The starting design is an 85-residue minibinder that lies against a largely helical surface of the terminase small subunit from Rhizobium sp. Its first helix provides much of the interface, with help from the opening loop and the second and third helices.

Target sequence: MPRNKFGDERPDEDEVRSTRLQVLVTESEAAAIDNWGAGNKLKSKAEMVRQLFKIGLEAADKADTLEEQKLHLLNLKRRAAREITGVNARLRTTQTEEERTQILRRGLELMGDILMELILATADISTTATRIVAPAISRRSNPEVETALYAAGWTTAQGLDEASEQDMRERLRALQTLADRQSDLGEDDK

Starting binder: MFFFLGRFLSPRERREAIRKIEKEIEALERLLIRYAASGDVSKKRLKRIAFSIAGSYYLKAELKGNEKYFKKGEIIEEAAEEVFG

Backbone model:
Amino acid sequence: MPRNKFGDERPDEDEVRSTRLQVLVTESEAAAIDNWGAGNKLKSKAEMVRQLFKIGLEAADKADTLEEQKLHLLNLKRRAAREITGVNARLRTTQTEEERTQILRRGLELMGDILMELILATADISTTATRIVAPAISRRSNPEVETALYAAGWTTAQGLDEASEQDMRERLRALQTLADRQSDLGEDDK
Amino acid sequence: MFFFLGRFLSPRERREAIRKIEKEIEALERLLIRYAASGDVSKKRLKRIAFSIAGSYYLKAELKGNEKYFKKGEIIEEAAEEVFG
């Protein structure tokens, strides 16, 4: 199954729903779907299931990558803990100032290397986790919102990297205005 | 006192590090937009995401040796404080 049809992060506003899937679920599974959907303001069971499919397919697609990234981070934690403990132990037993200086110099070099690797591992996990979480957090599977962002001239492709100072402020204000408008709609429904 | 992080990376490693940071910035910017559009995310959470983007710009400035990215991070933090309060 091509990922771009069910887990595609790119907007594709013209896709047509033409395939029916049928599956038997238990009463407890049906209740869990209904409870989740209600908490996410979804109107129909079909919408609830489609969102769960999107979330599940995205997570499944990235599962091996995320596991590898997690294990890498845990290994960096182990290395950092071992090196910190080793440096402290050596400092407790050294007898000379010269030995102390060498222990500290080597310790700083090792910690610097580990810190850089931790920073990059954090960026990798942040990227992967964000891509999984973004569909799960959006409580509005709603092309109207994406259309409103495009009409306001905001695109994620350009981001803030190329924006001037004034443009950055204006783009952030536009996002806040959109968020305030969406909150008012939800408040009115209550 | 730490060594300057860029001194410990080969040119290839530095380019890879830059790509990872830029990929994170893009992902976080998309998240910021999605959270804002949902209407269900507090201003506090929106601000934290914007601050994370600024942090990644500080790292990009260090990795590229270019102060303009540090200034972008500062502007993003200031704008996020003003807007998301």
């Amino acid at each position: 199954m091509p990922r771009n049809k069910f887990g595609d992060e790119r907007p594709d506003e013209d896709e047509v729903r033409s395939t029916r899937l049928q599956v038997l679920v238990t009463e407890s599974e049906a209740a869990a779907i209904d409870n989740w959907g209600a908490g996410n303001k979804l109107k129909s069971k079909a919408e609830m299931v489609r969102q769960l499919f999107k979330i599940g397919l995205e997570a499944a697609d990235k599962a091996d990558t995320l596991e590898e990234q997690k294990l890498h981070l845990l290994n960096l934690k182990r290395r950092a803990a071992r090196e910190i403990t080793g440096v402290n132990a050596r400092l407790r037993t050294t007898q000379t100032e010269e030995e102390r200086t060498q222990i500290l110099r080597r310790g700083l070099e090792l910690m610097g290397d580990i810190l850089m690797e931790l920073i990059l591992a954090t960026a990798d996990i942040s990227t992967t986790a964000t891509r999984i979480v973004a569909p799960a957090i959006s409580r509005r599977s709603n092309p109207e919102v994406e259309t409103a962002l495009y009409a306001a001239g905001w695109t994620t492709a350009q981001g803030l990297d190329e924006a001037s100072e004034q443009d950055m402020r204006e783009r952030l204000r536009a996002l806040q205005t959109l968020a305030d408008r969406q909150s008012d709609l939800g408040e009115d429904d209550k | 006192m730490f060594f300057f992080l860029g001194r410990f990376l080969s040119p290839r490693e530095r380019r890879e590090a830059i790509r990872k940071i830029e990929k994170e910035i893009e992902a976080l910017e998309r998240l910021l937009i999605r959270y804002a559009a949902s209407g269900d995310v507090s201003k506090k959470r929106l601000k934290r995401i914007a601050f994370s983007i600024a942090g990644s710009y500080y790292l990009k400035a260090e990795l590229k040796g270019n102060e303009k990215y540090f200034k972008k991070g500062e502007i993003i933090e200031e704008a996020a404080e003003e807007v998301f309060g």

In the first helix, binder Lys20 forms a salt bridge with target Asp124, Glu24 hydrogen-bonds to target Ser126, and Leu32 rests against target Leu175. The third helix covers target Met168 and Leu172 and pairs its glutamates with target Arg169 and Arg173.

All structures and verdicts on binding here come from computation, not experiment. Mutations are always in the binder, and each variant is compared with its parent, the best design so far.

## Variant 1

What happens with Leu9Asp in the opening loop and Glu24Gln in the first helix?

Prediction: The variant ranks lower. In the parent, Leu9 lies against target Met116, while Glu24 contacts target Ala123 and Ser126. No reliable pose emerges for the variant, so its contacts are unknown. A new charge beside methionine or an altered hydrogen bond to serine could be responsible.

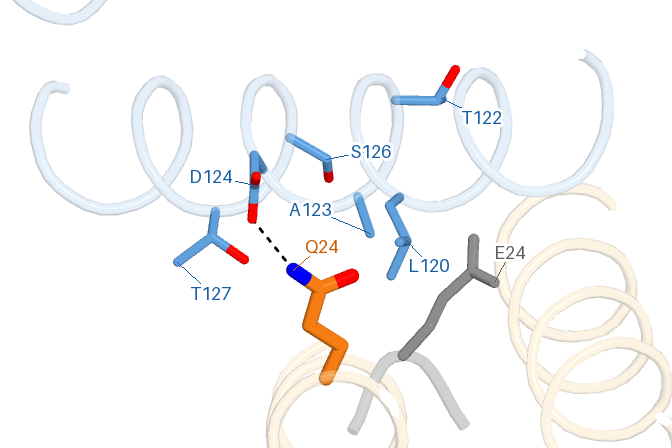
Glu24Gln near target Ala123 and Ser126, with the old side chain gray, the new one orange and target residues blue. Throughout, dashed lines are the polar contacts of just the one model drawn; the text goes by what most predictions agree on, which may be fewer bonds.

## Variant 2

How does the binder respond to Phe3Tyr in the loop and Lys20Gln in the first helix?

Prediction: It underperforms in silico. Again the pose is uncertain. Phe3 has no consistent partner in the parent, so the likelier cause is that neutral glutamine cannot replace the salt bridge from Lys20 to target Asp124.

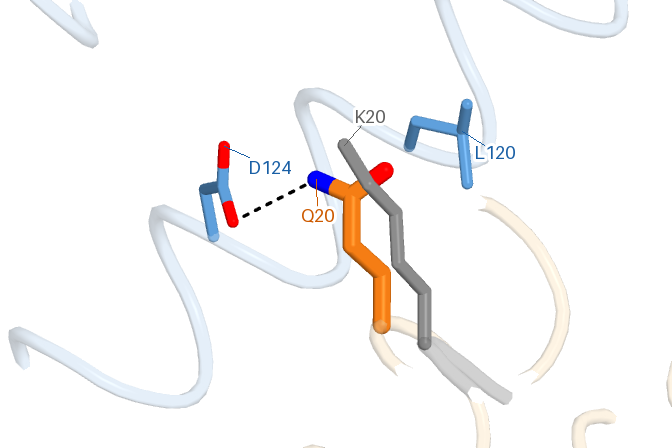
Lys20Gln with target Leu120 and Asp124.

## Variant 3

What follows from Phe3Pro together with Ala37Gly, late in the first helix?

Prediction: The ranking is about the same. Position 3 still has no regular partner. Removing the Ala37 methyl group turns its contact with target Val145 into a graze, suggesting that this contact contributes little.

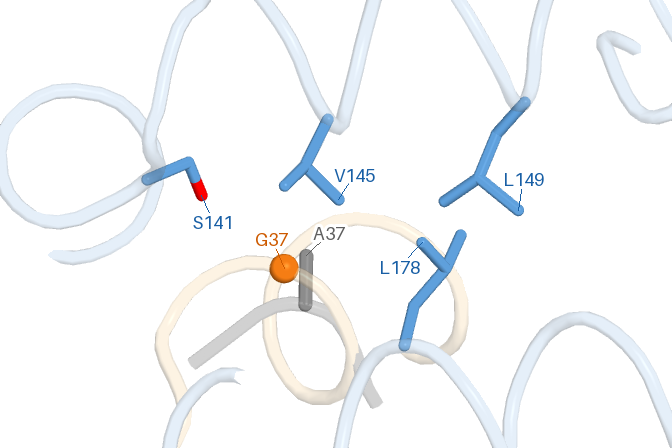
Ala37Gly with target Ser141, Val145, Leu149 and Leu178.

## Variant 4

What if two first-helix arginines are replaced, through Arg30Glu and Arg34Ala?

Prediction: This variant ranks higher and becomes the parent. Position 30 makes no lasting contact before or after. Arg34 lies against target Ala134 and Ser138, whereas Ala34 meets Ile137 and Ser138. Less positive charge may suit a target helix carrying Arg131, but neither mutation is tested alone.

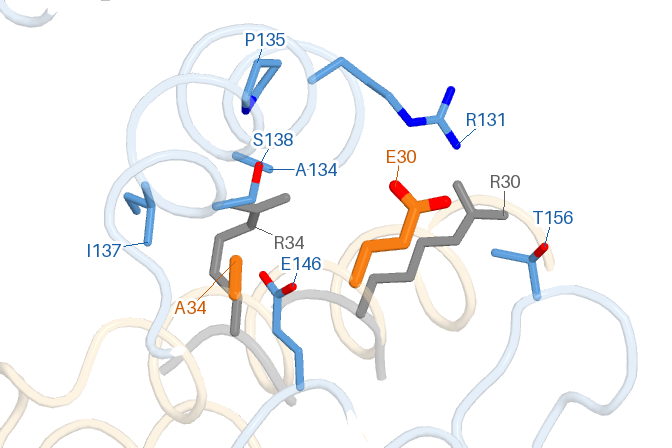
Arg34Ala and Arg30Glu with target Arg131, Ala134, Ile137 and Ser138.

## Variant 5

How do Lys60Met in the second helix and Lys72Ile in the third fare?

Prediction: Computed binding is essentially unchanged. Position 60 trades a salt bridge with target Asp161 for contact with Leu160. Ile72 touches target Ala163 but cannot make the lysine's hydrogen bonds to the target backbone. New contacts from binder Glu22 and Ile25 to target Leu160 may compensate.

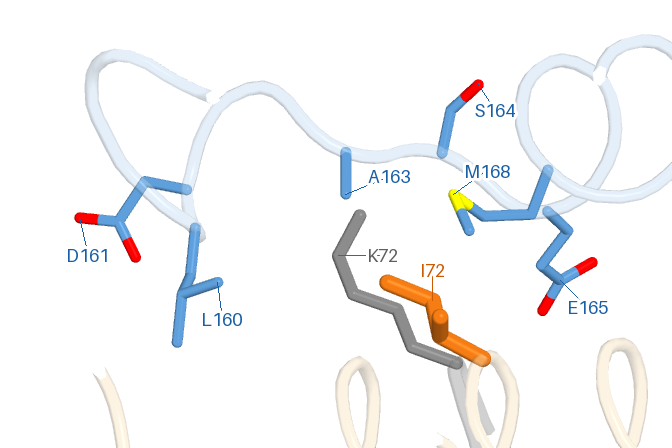
Lys72Ile with target Leu160, Asp161, Ala163 and Met168.

## Variant 6

What is the effect of Phe4Met in the loop and Tyr69Phe in the third helix?

Prediction: The variant is level with its parent. Neither residue at position 4 holds a target contact, and position 69 only brushes target Asp161, with or without its hydroxyl group. Both appear peripheral here.

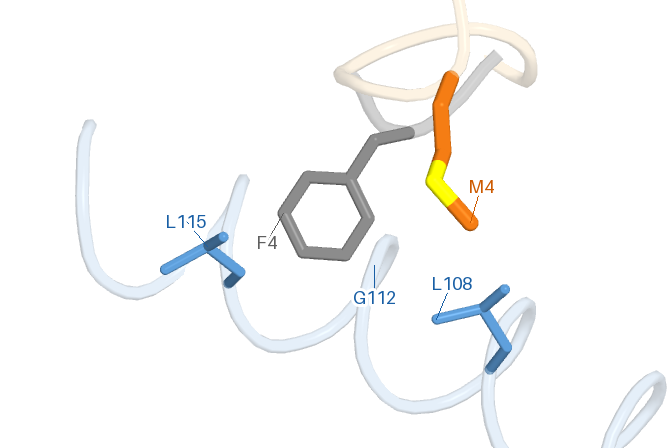
Phe4Met with target Leu108, Gly112 and Leu115.

## Variant 7

Where do Ala34Leu and the second-helix mutation Tyr57Val leave the design?

Prediction: Its rank hardly moves. Leu34 keeps target Ile137 and Ser138 and also reaches Ala134. Val57 touches target Asp161 but loses the tyrosine's hydrogen bond to that residue's backbone and its contact with Leu160. The gain and loss may cancel.

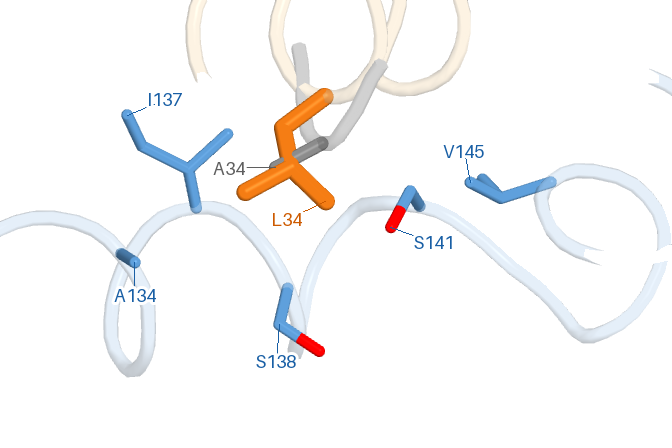
Ala34Leu with target Ala134, Ile137 and Ser138.

## Variant 8

What comes of shrinking two first-helix side chains with Leu31Ala and Ile33Thr?

Prediction: The two designs are comparable by the score. Ala31 only skims target Thr130, which leucine contacts firmly. The Thr33 hydroxyl hydrogen-bonds to target Trp154, replacing isoleucine's nonpolar contact, so this site seems to accept some polarity.

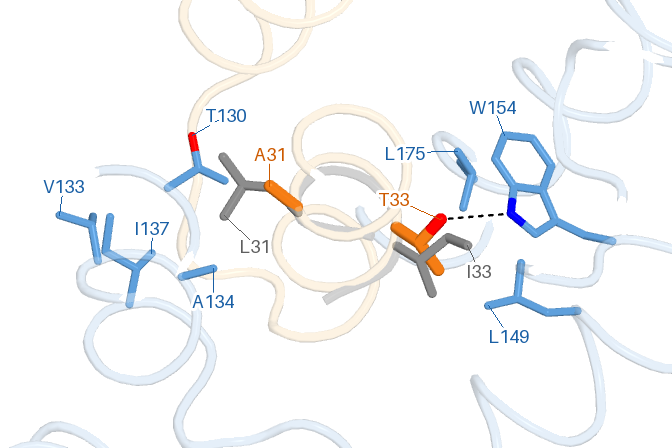
Ile33Thr and Leu31Ala with target Thr130, Ala134 and Trp154.

## Variant 9

How does Phe4Ser combine with Ala36Val in the first helix?

Prediction: The pair leaves the ranking much as it is. Position 4 stays unengaged. Val36 keeps alanine's contact with target Leu175, adds Leu178 and makes a backbone hydrogen bond to Gln182. Losses elsewhere, including binder Val83 against target Leu172, may offset this.

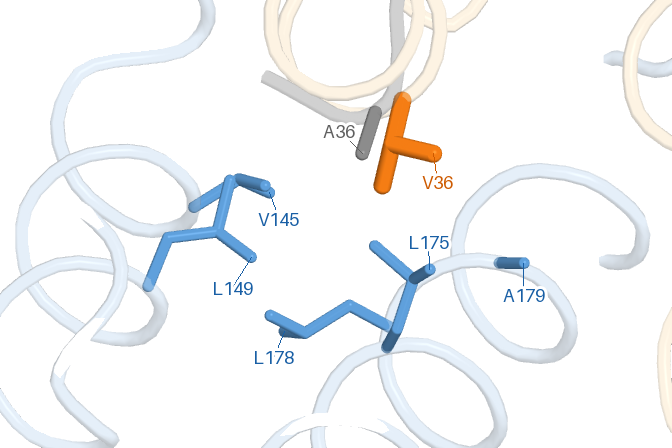
Ala36Val with target Leu175, Leu178 and Ala179.

## Variant 10

What about Phe4Met again, now with Val83Leu at the end of the third helix?

Prediction: Modelled binding stays similar. Met4 again finds no regular partner. The longer Leu83 retains valine's contacts with target Leu172 and Gln176 and extends to Arg173, without evident benefit.

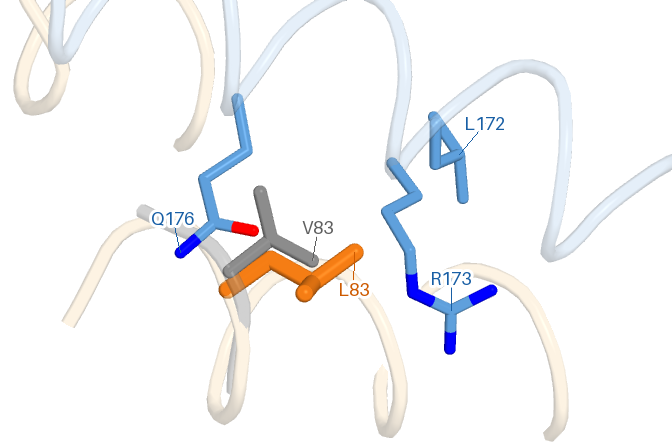
Val83Leu with target Leu172, Arg173 and Gln176.

## Variant 11

What results from Gly39Thr, in the loop after the first helix, plus Lys60Gln?

Prediction: The variant roughly ties with its parent. Gly39 grazes target Gln182, whereas Thr39 forms a backbone-to-backbone hydrogen bond with target Arg140. Gln60 gives up the salt bridge to target Asp161, which again looks dispensable.

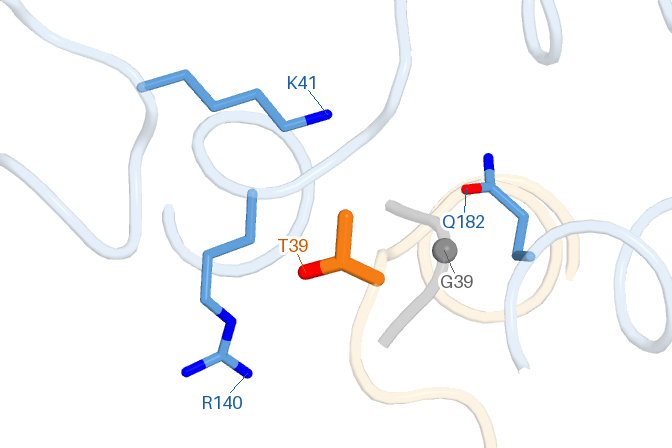
Gly39Thr with target Lys41, Arg140 and Gln182.

## Variant 12

How does the design fare with Ile33Pro in the first helix and Leu59Ile in the second?

Prediction: It outperforms the parent in silico, and both mutations are carried forward. Position 33 still meets target Trp154, and position 59 still meets target Ile119, so the contacts do not explain the gain. Proline often stacks well on aromatic rings and can bend a helix, either of which might adjust the fit.

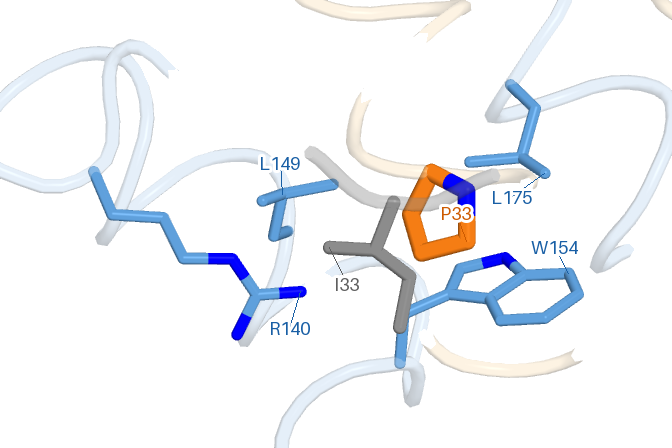
Ile33Pro with target Leu149, Trp154 and Leu175.

## Variant 13

What do Ile21Leu and Ala27Met, both in the first helix, bring?

Prediction: Computed binding is weaker. Ile21 rests against target Leu120, but Leu21 merely brushes Ile119. Met27 adds target Thr127 to alanine's contact with Thr130, while binder Glu24 loses its backbone hydrogen bond to Thr127 and Leu32 leaves target Trp154. Either new shape could unsettle the helix.

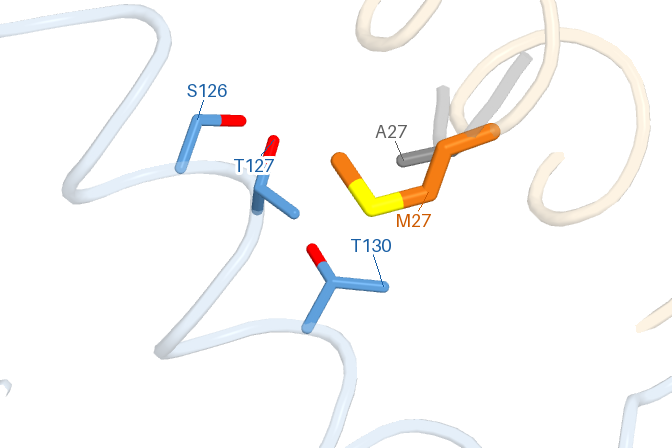
Ala27Met with target Ser126, Thr127 and Thr130.

## Variant 14

And if Ile21Gln is paired with Ala37Ile?

Prediction: The result is inferior by the score. Polar Gln21 keeps only a glancing contact with target Leu120, although Ile37 meets target Val145 more firmly than alanine does. Both replacements of Ile21 accompany a drop, hinting that its shape matters. However, its Leu120 contact also disappears in several tied variants, so that loss alone is an incomplete explanation.

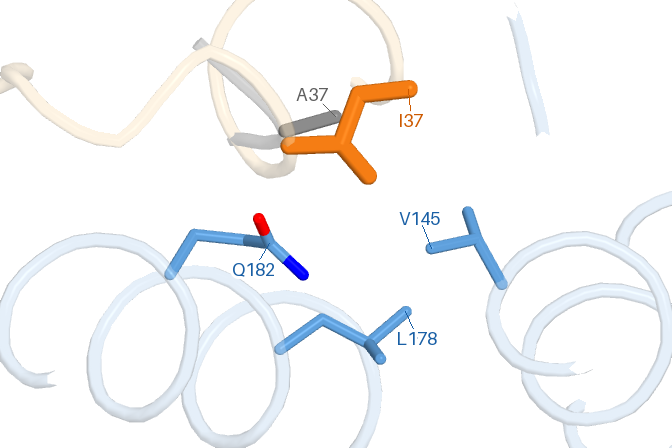
Ala37Ile with target Val145, Leu178 and Gln182.

## Variant 15

What changes with Leu5Met in the loop and Lys72Leu in the third helix?

Prediction: The rank is largely unaffected. Position 5 shifts from target Met116 and Ile119 to Gly112 and Leu115, and binder Phe4 takes up contact with Met116. Leu72 stays against target Asp161 without lysine's hydrogen bond to the Ala163 backbone, again suggesting that this lysine is replaceable.

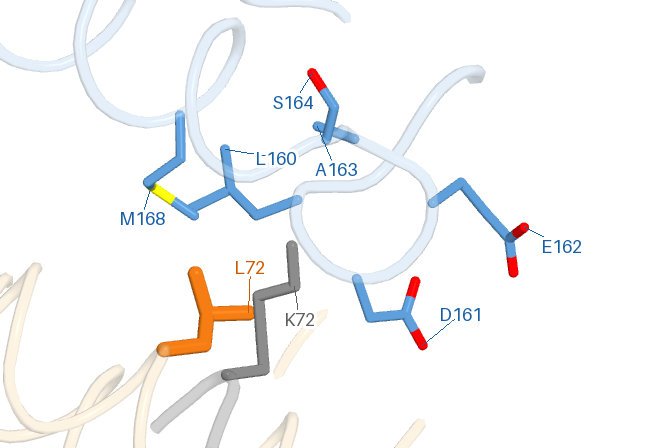
Lys72Leu with target Leu160, Asp161, Ala163 and Met168.

## Variant 16

What happens when Ile59Leu restores the original residue and Lys60Glu reverses a charge?

Prediction: Neither design clearly outranks the other. Leu59 contacts target Ile119 just as isoleucine does, while Glu60 loses the bridge to target Asp161. Tolerance of the reversal at position 59 points to Pro33 as the source of the gain in variant 12, though only indirectly.

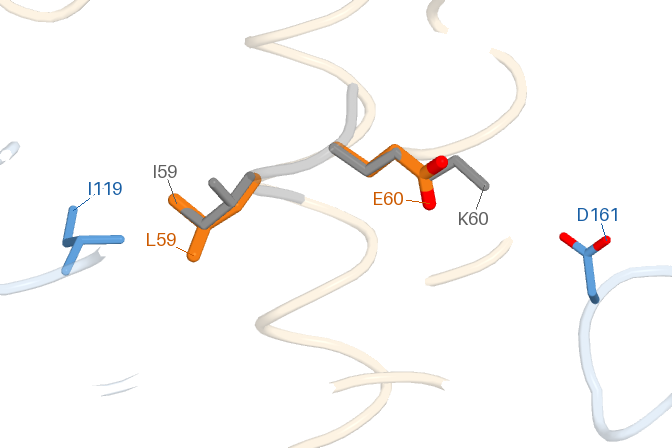
Ile59Leu and Lys60Glu with target Ile119 and Asp161.

## Variant 17

How do Leu9Gln in the loop and Tyr58Lys in the second helix play out?

Prediction: Modelled binding is stronger, and both mutations are kept. Leu9 only grazes target Met116 in the parent, and Gln9 makes no sustained contact, nor does either residue at position 58. The effect may be indirect, through a rearranged loop. Binder Phe3 now meets target Gly112, Phe4 replaces Leu5 against Met116, and Arg7 forms a salt bridge with Asp113. Similar contacts appear in tied variants, however, so they cannot fully explain the gain.

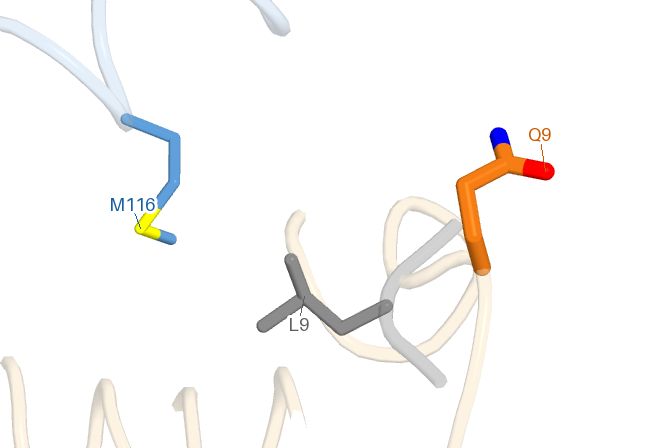
Leu9Gln with target Met116.

## The final design and its interface

Variant 17 is the best overall. It carries Leu9Gln, Arg30Glu, Ile33Pro, Arg34Ala, Tyr58Lys and Leu59Ile, ranks far higher than the start, and has a confidently predicted interface.

Final binder: MFFFLGRFQSPRERREAIRKIEKEIEALEELLPAYAASGDVSKKRLKRIAFSIAGSYKIKAELKGNEKYFKKGEIIEEAAEEVFG

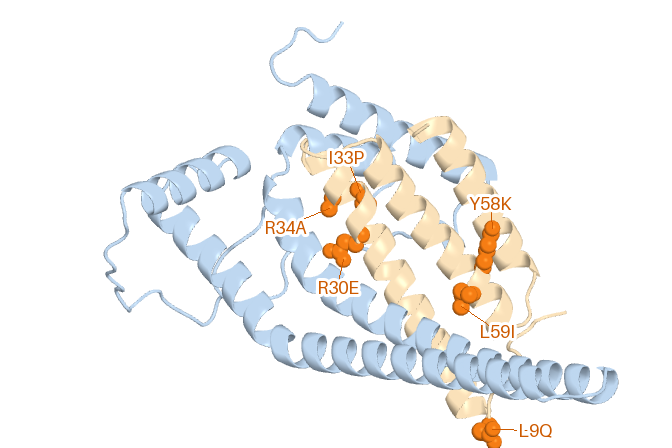
The final complex, with the target pale blue, the binder pale orange and side chains that differ from the start shown as orange spheres.

The predictions favor nonpolar side chains along the target's hydrophobic patches. Binder Phe4, Phe8, Ile21 and Ile59 cover the stretch from target Leu115 to Leu120. Pro33 meets target Leu149 and Trp154, Ala34 and Tyr35 meet Ile137, and Leu32 and Ala36 meet Leu175. In the third helix, Ile75, Ile76 and Val83 cover target Met168 and Leu172.

Around these patches, the favored design matches charges and hydrogen bonds. Binder Lys20 pairs with target Asp124, Arg7 with Glu109 and Asp113, and Glu24 with Ser126, while Glu78 and Glu82 face Arg169 and Arg173. Many of these binder positions are never varied, so their importance is inferred from the model. Positions 60 and 72 accept uncharged residues, and extra bulk at 34, 36 or 83 brings no evident gain.

Because every variant changes two residues, the cautions are tentative. The predictions argue against neutralizing Lys20 or Glu24, replacing Ile21, putting aspartate at position 9, adding bulk at 27 or 37, and restoring the arginine pair at 30 and 34.